Designing a nanobody against a putative DNA-binding protein

The target is a putative DNA-binding protein of the MmcQ/YjbR family: MDQSTLLAYCMEKPGTDQRLHQEWQANQVTVGEVMFAMAHEVEGKPAFTLKSSAEMAVALRNEYRSAAPCGLLNKTHWTTLFLAGDIPDSQFYHLADAAWRLAVESLPDAVRQELDI

The starting nanobody, numbered sequentially along its chain: QVQLVESGGGLVQTGDSLRLSCAASGRVSGIVRMGWFRQAPGKERELVAAIDLNSGSIYYADFAKGRFTISRDNAKNMLYLRMSSLKPEDTAVYYCAALVSPDDENGDEFVSYWGQGTQVTVSS

Here is the predicted structure of the unmutated complex.
């Protein structure tokens, strides 16, 4: 998996936007101003940090060597996924879908209506 | 709500060492990353080094690798940059910066706080 491919996949989702923090070299990915992903580097390695259920976060870290707790966000719901490693591309797409859905579920009804989601 | 104060800058000679200090105060519990940036005259501000407070991961710009060391003292809320083998091209204003994670009060955005900067001048 590479960052541009996964970022483009996330950006095709309804209501999705990005905010680049150039100073910290991190790209936040949001739906309705709720973050569900972050494209960044950890120790020089390309990574995506994704939101998940608490149960999924534990499962990912147990199954994949390329899954680690996030150092920048709550580790219960945020897992850092290294793009070069043991995680299949299909799993990255599934996790991005799930992260977007979690964020959409947290939106106020008015915001969902405004975004037509 | 985070205040950052740098100290330790000055005029030094090529090959010298210098240690910068940054004191953090205010609502420091939300800080997740701290770092040093620099800005030379006519250039953009650039990352020198950073540390993630929760994981301990450390990041260096290529020009800093092998010459600069970032460290911190959690008990004193202090961040340090030890610079060795200094060169004239290291001449810049050095800024301490802190990244605060999103919470209910900040919404869903990371927020950056900056110090006022400390001048480092390296003469040949």

All structures and effects on binding are computed predictions, not measurements.

Q: Binder F110, in CDR3, rests against target Q28, M35, M38, L72 and L73. What does F110L do?

A: The modelled interaction gets much stronger, and this design becomes the reference, the best so far and the basis for further mutations. L110 still touches Q28 and M35, and its backbone now hydrogen-bonds to target H21 and Q28. The smaller side chain probably lets the backbone settle against these strands.

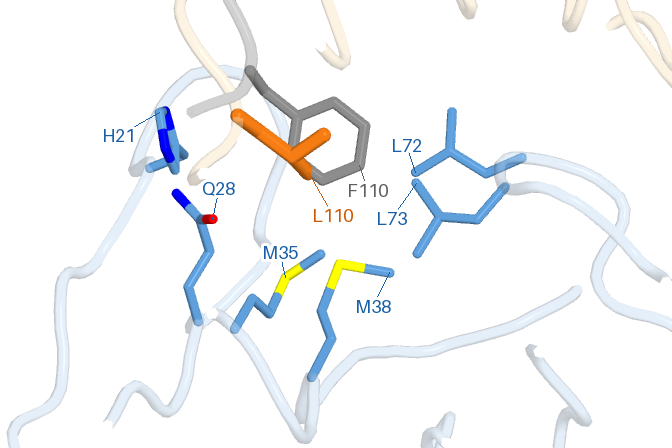
F110L near target H21, Q28 and M35, with the old side chain gray, the new one orange and target residues blue. These views use one predicted model apiece and draw its polar contacts as dashes; the text goes by what most predictions agree on, which may be fewer bonds.

Q: In CDR3, S101 grazes target L73, and the N106 backbone hydrogen-bonds to target K51. How do S101L and N106Y fare?

A: They are predicted to improve binding greatly, and both join the reference. The pose shifts: L101 meets target T49 and W78, while Y106 has no lasting contact. Binder R33 gains hydrogen bonds to target H40 and the backbones of W24 and E41. Hydrophobic packing by L101 is a plausible reason, though neither mutation is tested alone.

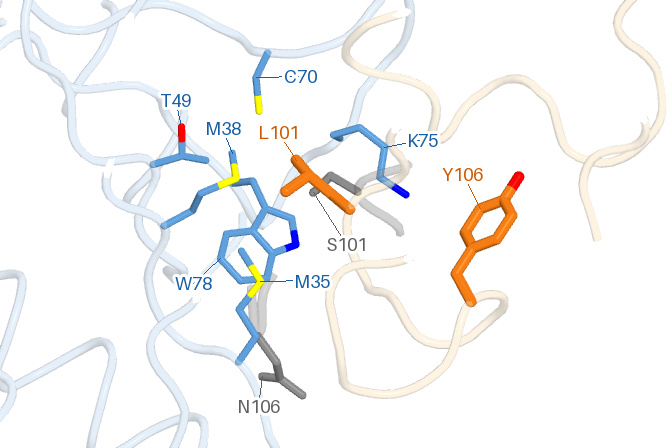
S101L and N106Y with target T49 and W78, the old binder overlaid on the new pose.

Q: Binder L53 in CDR2 touches target L72. In CDR3, A98 brushes target W24, L99 lies against it, and L101 meets target T49 and W78. What follows from L53M, A98L, L99F and L101A?

A: The modelled interaction gets far weaker, so the reference stands. The binder cannot be placed reliably, leaving no contacts to explain the loss.

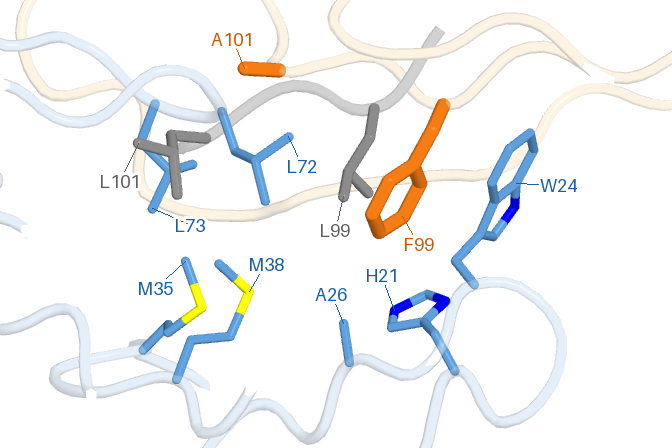
L101A and L99F with target W24, M35 and M38.

Q: Binder V32 in CDR1 touches target C70 and G71, L53 touches target L72, and S57 in CDR2 hydrogen-bonds to target E43. P102 in CDR3 sits against target M35 and W78, with a backbone hydrogen bond to W78. What about V32W, L53A, S57G and P102G?

A: This set is predicted to impair binding severely and is dropped. W32 reaches target M38 and H40, and A53 keeps L72, but both glycines hardly reach the target. Lost contacts and floppier loops may each contribute.

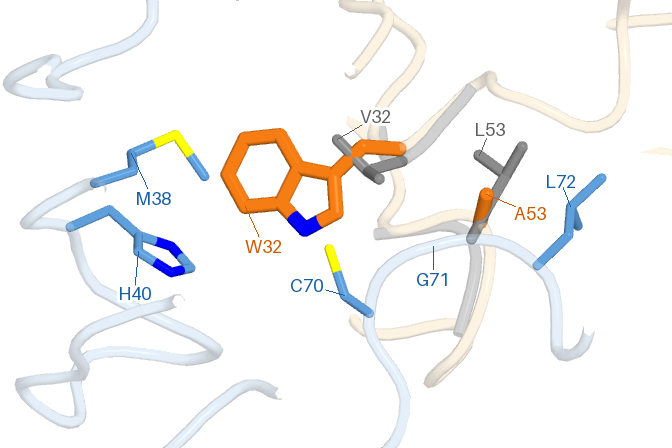
V32W and L53A with target M38, H40 and L72.

Q: Binder S29 in CDR1 touches target L73, and binder P102 lies on target M35 and W78. What happens with S29K and P102Y?

A: A much weaker modelled interaction leaves the reference unchanged. Neither new residue holds a contact, and binder L101 loses target T49. The larger side chains may not fit where the old ones sit.

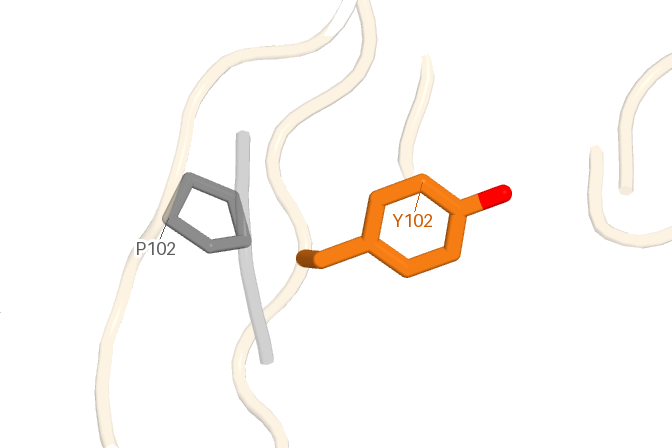
P102Y, with the old binder overlaid on the new pose and no target residue close enough to draw.

Q: Binder G30 in CDR1 has no stable target contact. What is the effect of G30D?

A: It is predicted to impair binding and is not kept. D30 forms a salt bridge with target K75, which also bonds to the backbone of binder L101. However, L101 loses target T49, and binder P102 loses its packing against target M35 and W78. The new polar contacts apparently do not repay that loss.

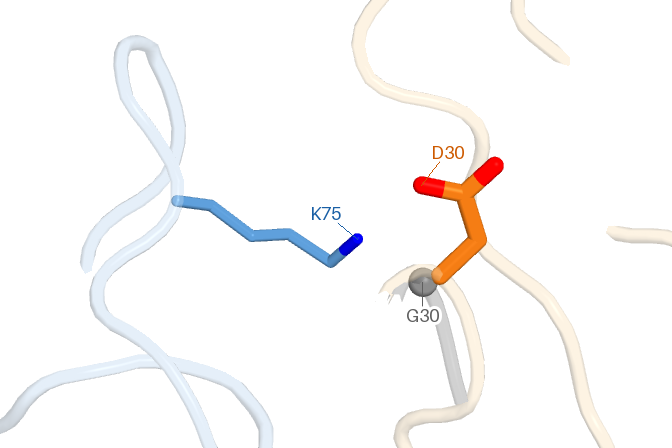
G30D with target K75.

Q: Binder N54 in CDR2 lies along target P69, C70 and G71, hydrogen-bonding to the G71 backbone. How does N54R fare?

A: The modelled interaction weakens sharply, and N54 stays. R54 touches target L73 and N74 in a shifted pose, and binder R33 loses its hydrogen bonds to target W24, H40 and E41. Arginine may be too long to sit where asparagine does.

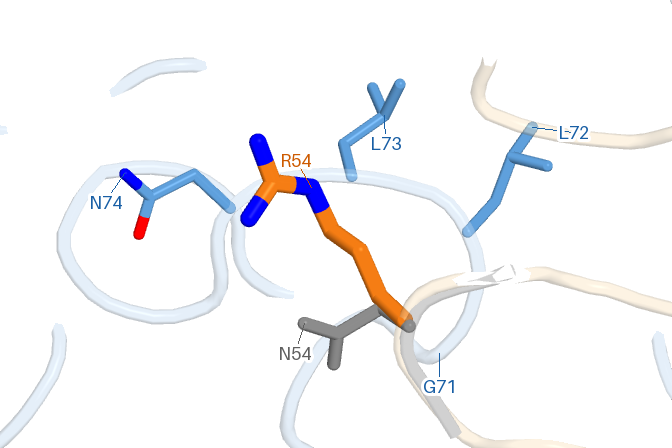
N54R with target L73 and N74, the old binder overlaid on the new pose.

Q: Binder S29 touches target L73, while binder G30, I58 (CDR2) and Y106 make no lasting contact. What do S29F, G30N, I58T and Y106T do together?

A: The modelled interaction gets stronger, and all four enter the reference. F29 lies against L73, and the others still have no stable partner. An aromatic ring could cover that leucine better than serine does, but the contacts do not settle which mutation helps.

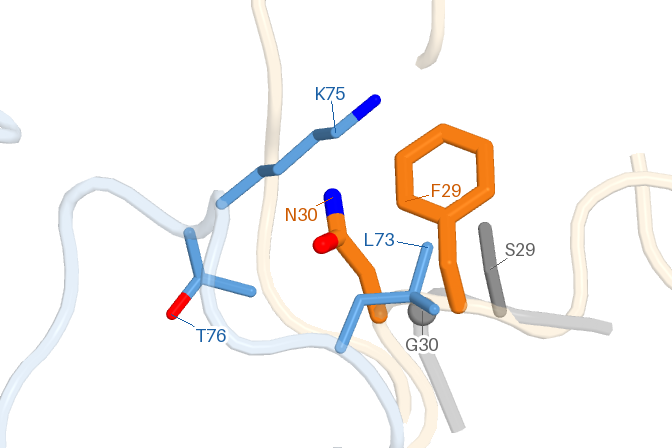
S29F and G30N with target L73, K75 and T76.

Q: Binder R33 in CDR1 hydrogen-bonds to target W24, H40 and E41, and N54 touches target P69 and C70. Binder L101 and P102 cover target M35, T49 and W78. What comes of R33A, N54G, L101Y and P102D?

A: Predicted binding is greatly impaired, and the reference holds. The pose shifts, with Y101 touching target M35, L73, K75 and W78. A33 keeps only its packing against W24, G54 skims target G71, and D102 has no stable contact. These losses probably outweigh anything tyrosine adds.

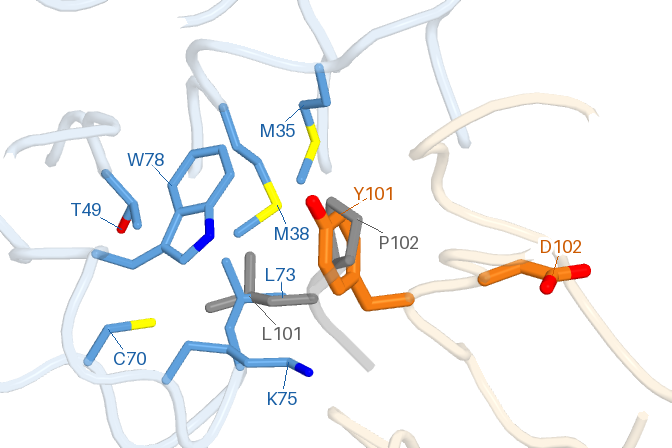
L101Y and P102D with target M35, K75 and W78.

Q: Binder R33 and L99 both touch target W24, L53 touches target L72, and L110 sits among target H21, Q28, M35 and M38. What about R33A, L53V, L99A and L110F?

A: The modelled interaction gets weaker, so none is kept. Both alanines still touch W24 and V53 retains L72, but the R33 hydrogen bonds vanish. F110 keeps the backbone bond to Q28 while trading packing against Q28 and M35 for W24. Restoring phenylalanine probably contributes, given the first trial.

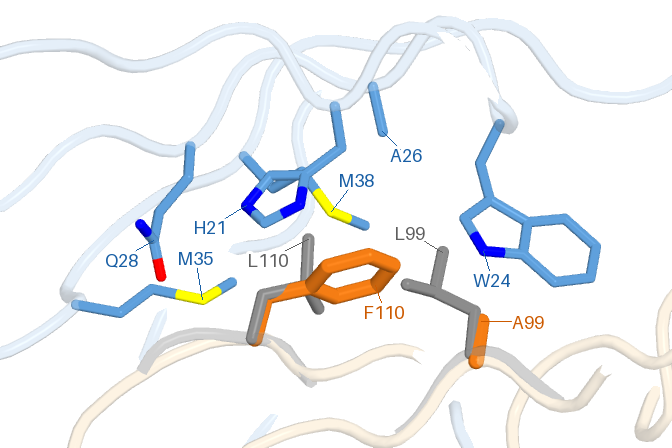
L110F and L99A with target H21, W24, Q28 and M38.

Q: In CDR3, D108 touches target V34 and pairs backbone to backbone with target M35. Binder E109 forms a salt bridge with target R19, hydrogen-bonds to Q28 and touches E33. What do D108Q and E109R do?

A: They are predicted to impair binding heavily and are discarded. In a shifted pose, Q108 adds hydrogen bonds to target E33 and K51. R109 forms a salt bridge with E33 but lies near the positive R19. That repulsion may hurt, although this trial cannot separate the two mutations.

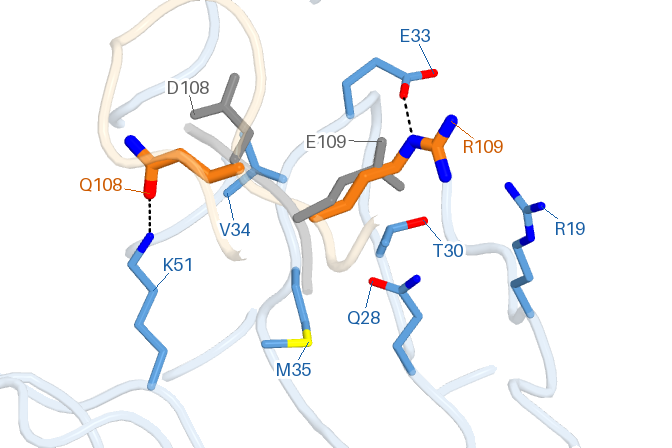
E109R and D108Q with target R19, E33 and K51.

Q: Binder S57 bonds to target E43, and binder E109 pairs with target R19. In CDR3, A97 touches target W24 and S112 hydrogen-bonds to it. How do S57K, A97L, E109Y and S112M fare?

A: The modelled interaction gets much weaker, and the reference remains. No dependable binding arrangement emerges, so lost polar bonds and crowding at W24 are only guesses.

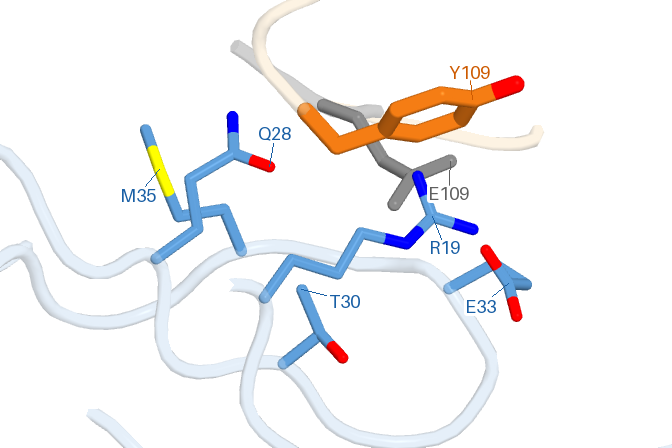
E109Y with target R19, Q28 and E33.

Q: Binder V32 touches target C70, and R33 bonds to target W24, H40 and E41. Binder L101 meets target T49 and W78, and L110 lies against target Q28 and its neighbours. What follows from V32F, R33L, L101M and L110F?

A: Predicted binding falls steeply, and these mutations are left behind. The binder's placement is too uncertain to trace the loss to particular contacts.

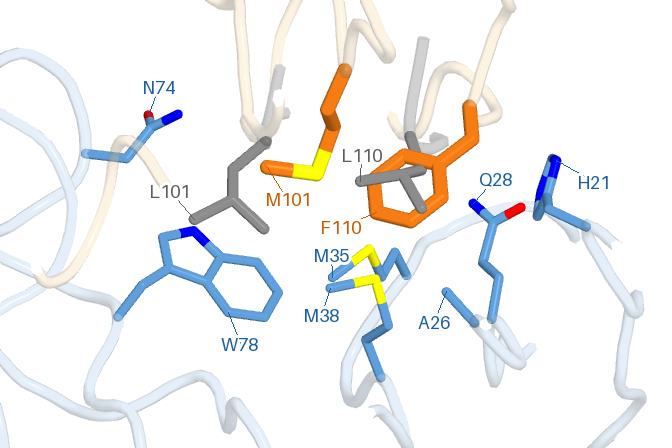
L110F and L101M with target M35, M38 and W78.

Q: Binder D108 lies against target V34 and bonds to the M35 backbone. What does D108Q do alone?

A: It makes the modelled interaction far weaker, so D108 stays. Q108 only grazes target E33 and M35, the pose shifts, and binder R33 loses its bonds to target H40 and E41. Aspartate may help hold CDR3 in shape. The earlier loss with D108Q and E109R therefore need not come from charge reversal.

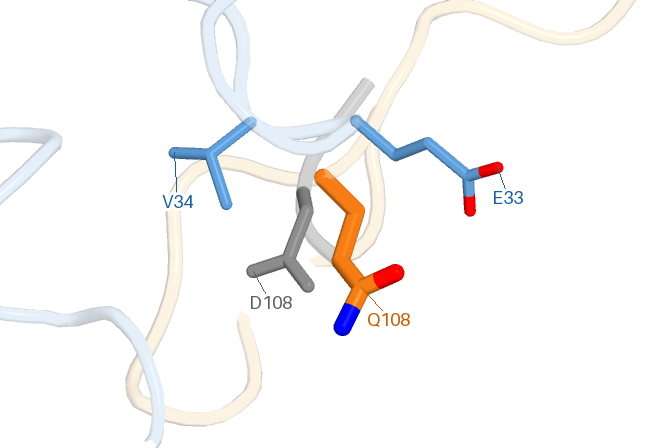
D108Q with target E33 and V34.

Q: Binder F29 touches target L73, and R33 bonds to target W24, H40 and E41. Binder S57 and S112 bond to target E43 and W24, respectively. What happens with F29D, R33P, S57T and S112G?

A: The combination is predicted to impair binding greatly and is not adopted. T57 preserves the E43 bond, but D29 scarcely reaches target L72 and L73, P33 merely touches W24, and G112 loses contact. Missing hydrogen bonds and a charge beside leucines are both plausible causes.

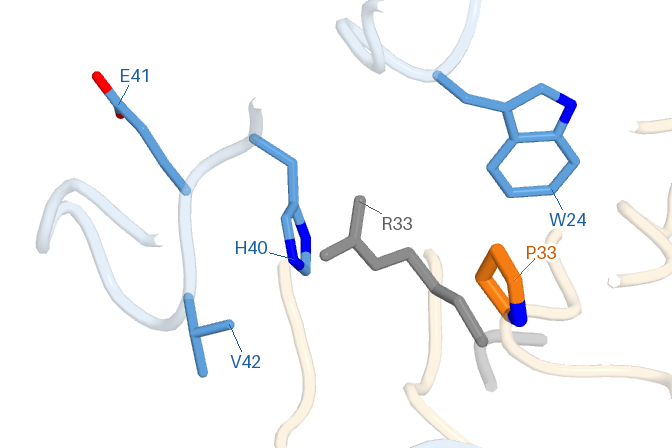
R33P with target W24, H40 and E41.

Q: Binder N30 and T106 have no stable target contacts. What is the effect of N30D and T106Y?

A: The modelled interaction gets much weaker, and the reference is retained. D30 finds no partner, and Y106 touches target P108. Binder L101 gains target M35, while binder P102 loses its packing against target W78. That loss also occurs with G30D, which casts suspicion on aspartate, though tyrosine may contribute too.

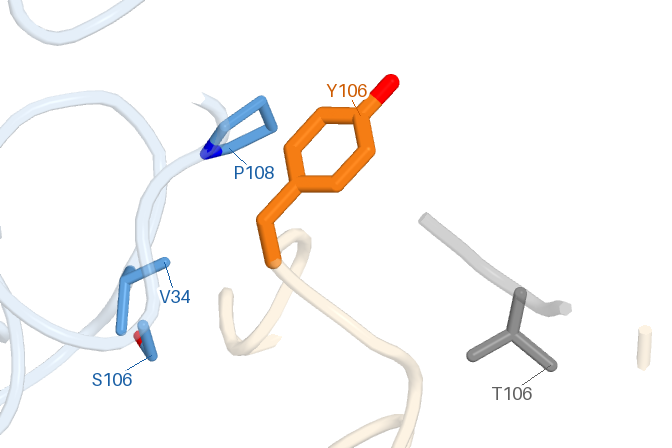
T106Y with target V34, S106 and P108, the old binder overlaid on the new pose.

Q: Binder V28 in CDR1 brushes target L72, and binder L101 rests on target T49 and W78. How do V28G and L101I fare?

A: They are predicted to impair binding severely, and neither is kept. The pose shifts, G28 has no lasting contact, and I101 only skims target M35 and L73. Isoleucine branches nearer the backbone and may fit the leucine site poorly, but glycine could also loosen CDR1.

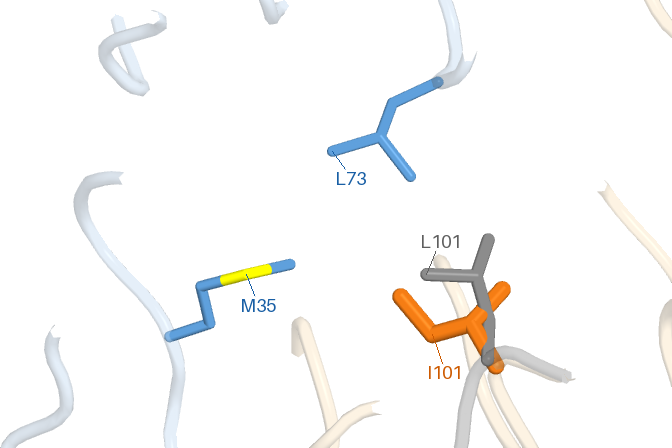
L101I with target M35 and L73, the old binder overlaid on the new pose.

The best design overall comes from the eighth trial, with a modelled interaction far stronger than at the start and a confidently predicted interface. It carries S29F, G30N, I58T, S101L, N106T and F110L: QVQLVESGGGLVQTGDSLRLSCAASGRVFNIVRMGWFRQAPGKERELVAAIDLNSGSTYYADFAKGRFTISRDNAKNMLYLRMSSLKPEDTAVYYCAALVLPDDETGDELVSYWGQGTQVTVSS

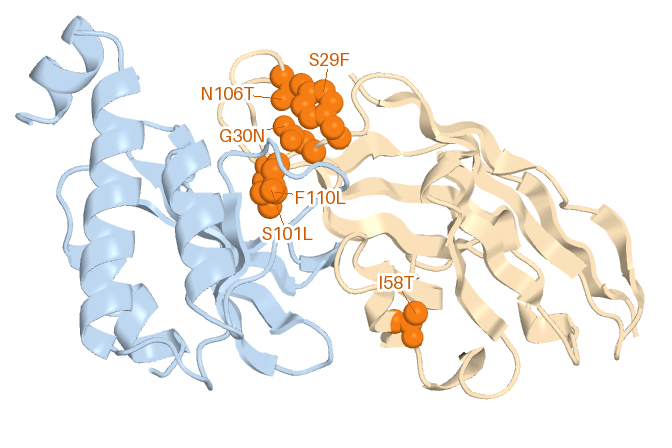
The final complex, with the target pale blue, the binder pale orange and side chains that differ from the start as orange spheres.

The predictions favor a binder whose CDR3 lies closely against the target's strands. Single mutations support leucine over phenylalanine at binder position 110, beside target Q28 and M35, and aspartate over glutamine at 108, beside target V34. In CDR2, they support asparagine over arginine at 54, against target P69 and C70.

Evidence from combined mutations is less direct. It favors binder L101 and P102 as hydrophobic cover for target W78, R33 for hydrogen bonds to target W24, H40 and E41, and an acidic E109 facing target R19. It is also consistent with a hydrophobic F29 on target L73 and a small polar S112 bonding to target W24. The predictions disfavor aspartate at binder position 30, sets of mutations that cut contacting side chains down to glycine or alanine, and new salt bridges gained at the cost of existing packing.